A surface that mixes charged and nonpolar side chains poses a chemical problem: a binder must cover the nonpolar parts without burying charges that have no partner. Such a site lies on a nuclear transport factor 2 family protein from Puia sp., where helices set aspartates and glutamates beside leucine and phenylalanine.

Target: MTNISDIEIRRDAEQLVLDLLSAINEKDFATAREFVWDNFTFEGVLGRRDGADAYFADLPGMNMNYSVLQSFARGLDVCVLSNLRIGDKKEIFCCSWYKLRQGKIASLRVLFDPRPLLAN

Starting nanobody: QVQLVESGGGLVQPRGSLRLSCAASGFTSSIYFTSWYRQAPGKEREMVSTILSSGGSTNYSDSVKGRFTISRDNAKNTVYLHMNSLKPEDTAVYYCNARTKYGSPWGQGTQVTVSS

The predicted pose of the binder on its target:
Amino acid sequence: MTNISDIEIRRDAEQLVLDLLSAINEKDFATAREFVWDNFTFEGVLGRRDGADAYFADLPGMNMNYSVLQSFARGLDVCVLSNLRIGDKKEIFCCSWYKLRQGKIASLRVLFDPRPLLAN
Amino acid sequence: QVQLVESGGGLVQPRGSLRLSCAASGFTSSIYFTSWYRQAPGKEREMVSTILSSGGSTNYSDSVKGRFTISRDNAKNTVYLHMNSLKPEDTAVYYCNARTKYGSPWGQGTQVTVSS
């Protein structure tokens, strides 16, 4: 059963993730960094990063842009469906699963078809 | 644009308490987080506390931890700094800053003076 507090938690969680993506799209990584915990973990299709500093160190060079298609929240879990462009490469449909804890993002796991990134 | 107005400063005795307010107006939905800074005469402006607009996570400088509390009232678009156990070293002009999608405006500041 969903109550008013649960609805407010889902909106806050979803909006925090959308704020992160907005800051990343604007290349404002200092702002983006404030939305995640220091011990943030990233698990991608092609690798993982332990720690927010390790994850954010890669981002300036990747020139990423998220085009969000849809997002969902259930409690402190947020799923974002997006088209992700990295540099000049073709957009990749990406499913991103964020977990929040105590008002910041604790982890991100992504799923996408990696073949466009591996092709020559 | 976002405009910020601080209030609540004044003269207070040591170990006293004071509440500062930072009222935001304009495009407040663009605010990612709001911070309090302070600047004492002859010193650089320093961060005191920050609160995220979504989720409410807070951070504090070591010099104010346990004595100051940042909070917000979304209905009033206002961020507060509750200052307890005040010391002469807390004497400064306190500034509110918002980090937004479109810029990082500052308020005009409010003076806090803790007498010795």

Numbering runs sequentially along each chain, not by an antibody convention. All structures and outcomes are computed, not measured, with binding judged by how a prediction model rates each interface. Each variant is made from and compared with the baseline, the best design so far.

The first variant is Ser54→Asn/Gly55→Arg/Ser57→Asn, in the binder's CDR2 loop. Ser54 rests on the target's helical Gln15 and Leu16, Gly55 grazes its Asp12 and Gly103, and Ser57 meets its Gly103 and Lys104. Computed binding goes down sharply. No reliable pose emerges, perhaps because the larger side chains crowd the loop.

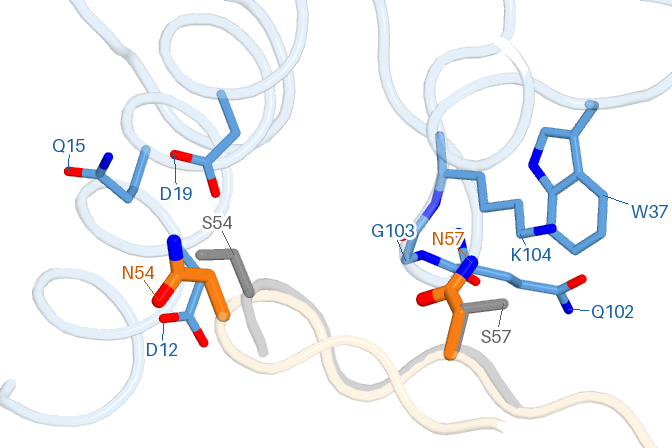
Ser57→Asn and Ser54→Asn overlaid on the baseline pose near target Gln15, Gly103 and Lys104, with old side chains gray, new ones orange and target residues blue. Here and below, any dashes link polar atoms that lie close in one sampled model; the description keeps to bonds found in a majority of the models.

Arg99→Thr/Lys101→Leu alters CDR3. Arg99 forms a salt bridge with target Asp28 and a hydrogen bond with target Thr31, while Lys101 lies against target Glu26. The calculation strongly disfavors the pair and cannot place the binder with confidence. Removing positive charge opposite acidic residues is a plausible cause.

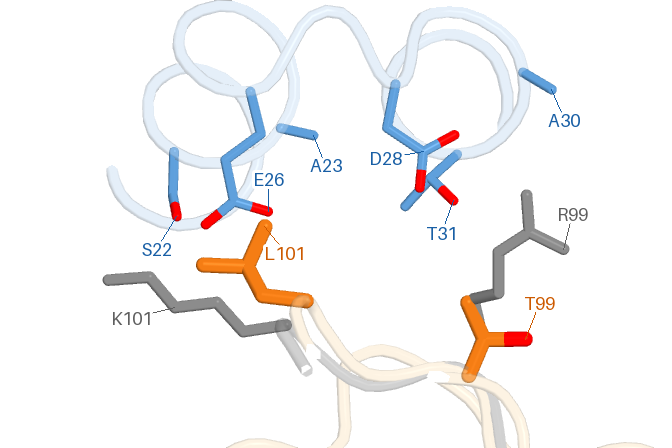
Arg99→Thr/Lys101→Leu overlaid on the baseline pose near target Glu26, Asp28 and Thr31.

Tyr32→Trp/Phe33→Leu/Ser57→Asn brings in CDR1. Tyr32 contacts target Asp19, Thr31 and Phe35 and hydrogen-bonds to Ser22; Phe33 covers target Thr31 and Glu34; Ser57 adjoins target Gly103 and Lys104. This variant comes out behind in the prediction. The binder docks differently, with Trp32 on target Leu46, Met62, Ile86 and Leu117, Leu33 on Met62, and Asn57 hydrogen-bonded to the Ile86 backbone. The altered loops may fit the original site less well.

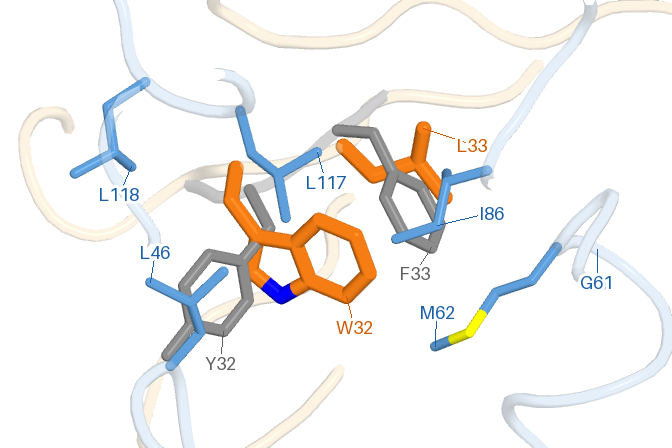
Tyr32→Trp and Phe33→Leu near target Leu46, Met62 and Ile86, with the old binder overlaid on the new pose.

In Phe33→Ile/Leu52→Val/Gly55→Lys, the outgoing Leu52 touches target Lys104, Phe33 lies on target Thr31 and Glu34, and Gly55 makes only glancing contact. The combination is predicted to be very harmful. Its placement is uncertain, but the shorter, branched side chains at 33 and 52 may fall short of the surface.

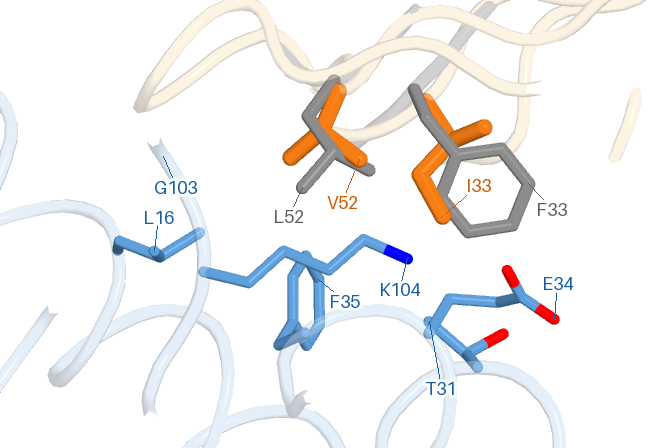
Leu52→Val and Phe33→Ile overlaid on the baseline pose near target Thr31, Glu34 and Lys104.

Leu52→Phe/Ser54→Arg/Ser57→Ala replaces CDR2 residues that contact target Gln15, Leu16, Gly103 and Lys104. Computed binding goes up, and this variant becomes the baseline. Phe52 reaches target Glu34 and Phe35 as well as Lys104, Arg54 adds a salt bridge to target Asp12, and Ala57 keeps serine's partners. Elsewhere, binder Arg99 loses its salt bridge and its packing against target Thr31. Broader CDR2 contact probably outweighs that loss, though no swap can be credited alone.

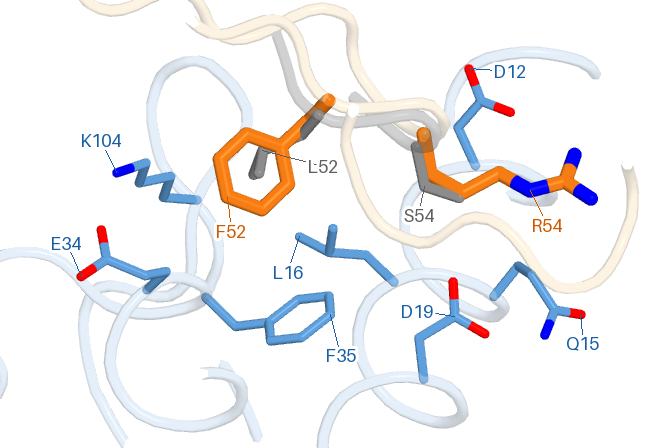
Ser54→Arg and Leu52→Phe with target Asp12, Glu34, Phe35 and Lys104.

Phe52→Asn/Lys101→Tyr exchanges the ring lying on target Glu34, Phe35 and Lys104, along with a lysine that now only brushes target Ser22 and Glu26. The result is far inferior by the score and has no dependable pose. A small polar amide probably cannot replace the ring's packing.

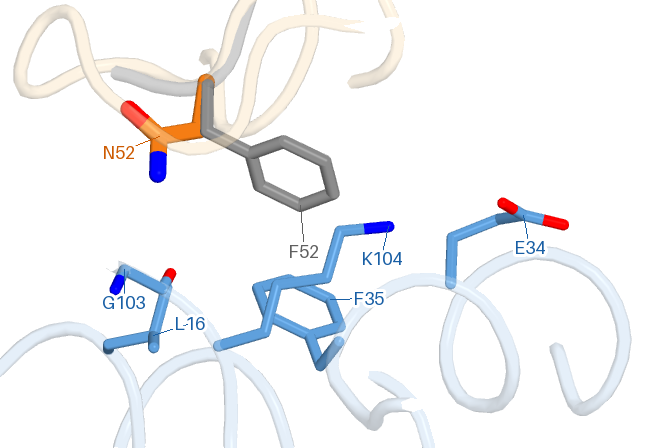
Phe52→Asn overlaid on the baseline pose near target Glu34, Phe35 and Lys104.

Tyr32→Lys/Phe33→Leu/Gly55→Met changes both rings over target Thr31, plus a glycine whose backbone now hydrogen-bonds to target Asp12. Predicted binding falls steeply. Lys32 gains a salt bridge to target Glu26 but loses Ser22 and Thr31, and Leu33 hardly reaches target Glu34. Met55 spreads over target Asp12, Ala13, Leu16, Leu100 and Gly103 without the backbone bond. The new contacts apparently do not repay the lost aromatic packing and hydrogen bonds.

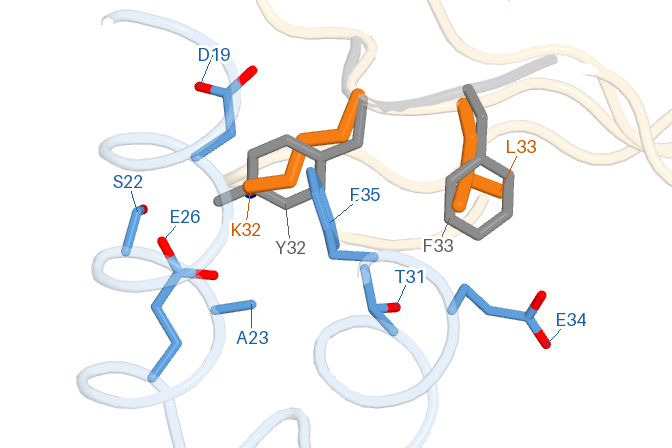
Tyr32→Lys and Phe33→Leu with target Ser22, Glu26, Thr31 and Glu34.

Next comes Arg54→Leu/Ala57→Pro. Arg54 pairs with target Asp12 and lies along Gln15 and Leu16, while Ala57 sits on target Gly103 and Lys104. The variant is heavily disfavored by the calculation, which finds no convincing pose. Proline may distort the loop, but its effect cannot be separated from leucine's.

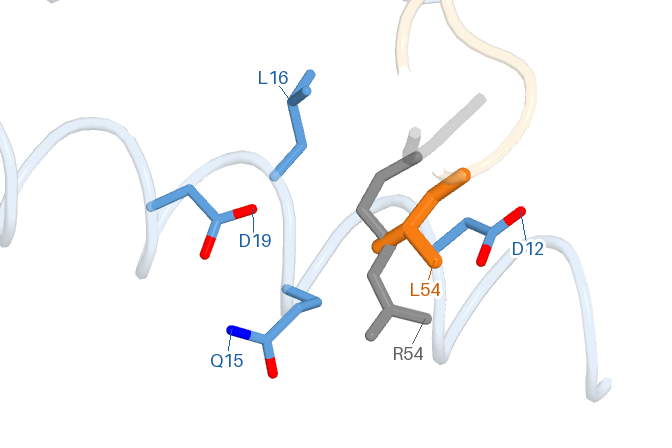
Arg54→Leu overlaid on the baseline pose near target Asp12, Gln15 and Leu16.

Tyr32→Trp/Arg54→Lys/Lys101→Ile involves the hydrogen-bond partner of target Ser22, the salt-bridge partner of target Asp12, and a lysine skimming target Glu26. It comes out far behind in the prediction, with no trustworthy contacts to inspect. Tryptophan lacks tyrosine's hydroxyl and may be too bulky here.

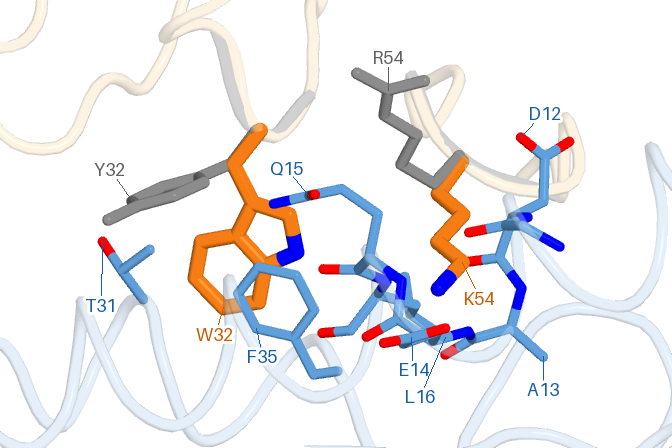
Tyr32→Trp and Arg54→Lys overlaid on the baseline pose near target Asp12, Thr31 and Phe35.

Phe52→Tyr/Lys101→Arg adds a hydroxyl to the ring on target Glu34, Phe35 and Lys104, and changes the cation near target Glu26. Computed binding drops greatly. Tyr52 hydrogen-bonds to Glu34 but leaves Phe35 and Lys104, while binder Arg101 and Arg54 gain salt bridges to target Glu26 and Asp19, respectively. The ring's seating may matter more than added polar links, which must compete with water.

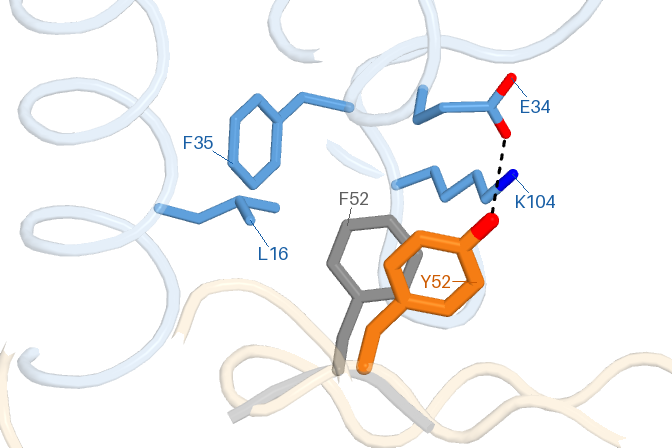
Phe52→Tyr with target Leu16, Glu34, Phe35 and Lys104.

Tyr32→His/Phe33→Tyr/Asn59→Pro varies the rings on target Thr31 and a CDR2 asparagine that just reaches target Lys104. These swaps are predicted to be highly damaging, and the binder's position is unresolved. Either the more polar rings or proline's backbone constraint could be responsible.

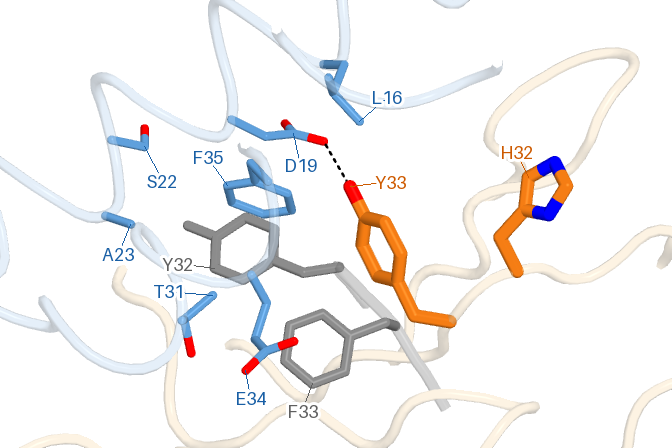
Phe33→Tyr and Tyr32→His with target Asp19, Ser22, Thr31 and Glu34.

Arg54→Met/Ala57→Thr replaces the arginine paired with target Asp12 and the alanine against target Gly103 and Lys104. By the score, it is much inferior to the baseline. Without a credible pose, contacts cannot explain why.

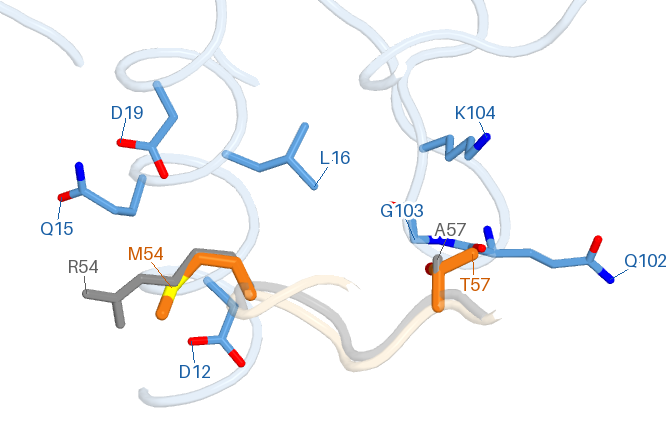
Arg54→Met/Ala57→Thr with target Asp12, Gln15, Gly103 and Lys104.

Arg54→Val/Ala57→Phe changes the same residues, starting from the same contacts. The calculation favors it, and both swaps pass into the baseline. Val54 rests against target Asp12 and Gln15, Phe57 adds target Trp37 to alanine's partners, and binder Phe52 now also reaches target Leu16. Wider nonpolar packing is the likely gain, and in this combination the Asp12 salt bridge is dispensable.

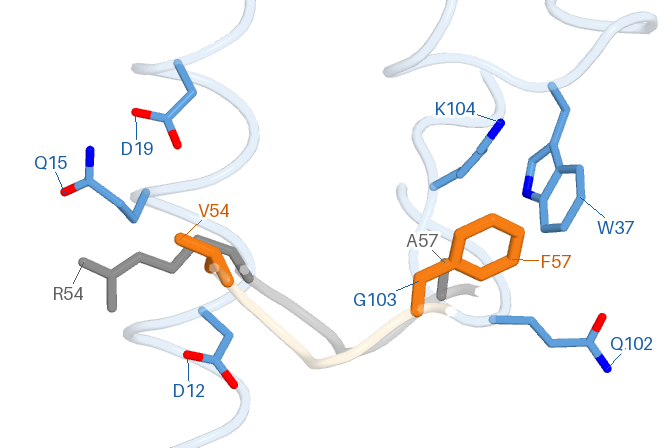
Arg54→Val/Ala57→Phe with target Asp12, Gln15, Trp37 and Lys104.

Phe52→Val/Thr100→Val swaps the ring spanning target Leu16, Glu34, Phe35 and Lys104, and a CDR3 threonine in faint contact with target Asp28. The variant lands far behind in the prediction and lacks a reliable pose. Valine is probably too short to span that patch.

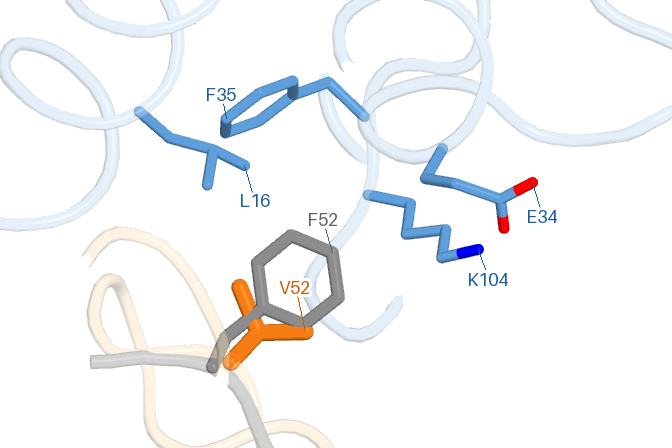
Phe52→Val overlaid on the baseline pose near target Leu16, Phe35 and Lys104.

Phe33→Tyr/Phe52→Ile alters two rings that both touch target Glu34, the first also meeting its Thr31 and the second its Leu16, Phe35 and Lys104. The pair is strongly disfavored by the calculation, leaving the docking uncertain. Isoleucine retains nonpolar character but may lack the necessary flat shape; the hydroxyl at 33 could also contribute.

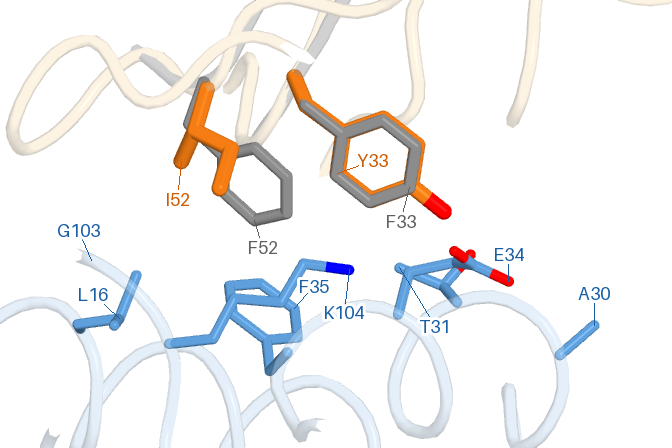
Phe52→Ile and Phe33→Tyr overlaid on the baseline pose near target Thr31, Glu34 and Phe35.

In Val54→Asn/Gly55→Arg, the outgoing valine contacts target Asp12 and Gln15, and the glycine grazes that same aspartate. Computed binding goes far down, with no well-defined pose. Although arginine could complement the aspartate, the loop may need glycine's small size or backbone freedom.

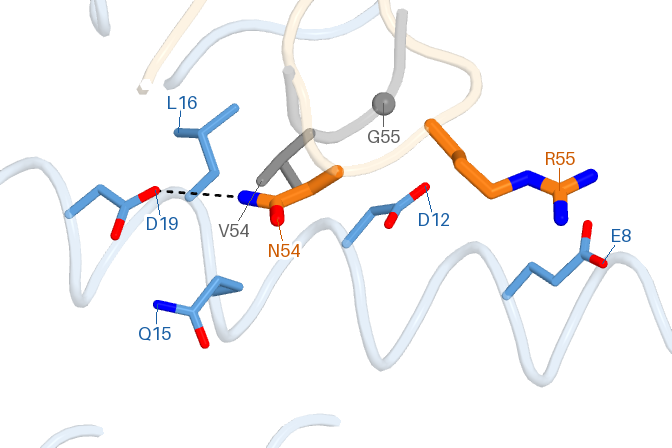
Val54→Asn/Gly55→Arg with target Asp12, Gln15 and Leu16.

The best design overall is therefore the Arg54→Val/Ala57→Phe variant, which differs from the start by Leu52→Phe/Ser54→Val/Ser57→Phe. It is predicted to bind better than the starting nanobody, and its interface is modelled with moderate confidence.

Final nanobody: QVQLVESGGGLVQPRGSLRLSCAASGFTSSIYFTSWYRQAPGKEREMVSTIFSVGGFTNYSDSVKGRFTISRDNAKNTVYLHMNSLKPEDTAVYYCNARTKYGSPWGQGTQVTVSS

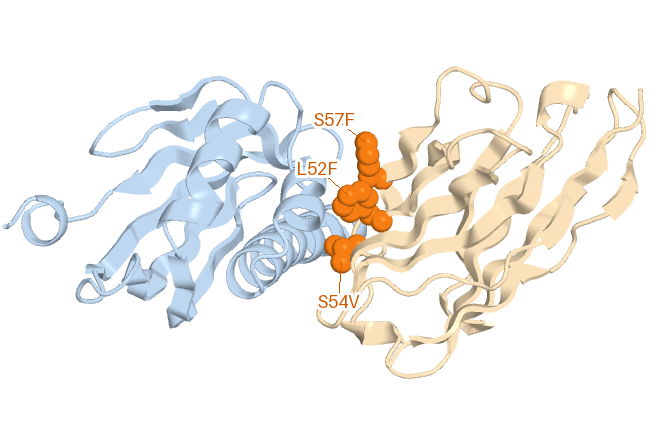
The final complex, with the target pale blue, the binder pale orange and side chains that differ from the start as orange spheres.

Against this target, the predictions favor aromatic packing supported by a few polar links. In CDR1 they prefer Tyr32, whose ring meets target Asp19, Thr31 and Phe35 while it hydrogen-bonds to Ser22, and Phe33, over target Thr31 and Glu34. In CDR2 they prefer phenylalanine at 52, between target Leu16, Glu34, Phe35 and Lys104, and at 57, against target Trp37, Gly103 and Lys104. Binder position 54 appears to depend on context, with arginine favored alongside Ala57 and valine alongside Phe57. In CDR3, Arg99 supplies a positive charge that again pairs with target Asp28 in the final model.

The calculation disfavors variants that replace the CDR1 rings, put a smaller or more polar residue at 52, enlarge Gly55, introduce proline into CDR2 or remove both CDR3 cations. Because every variant combines swaps, these preferences are inferences. Together they suggest that extra salt bridges are a poor trade for well-seated rings.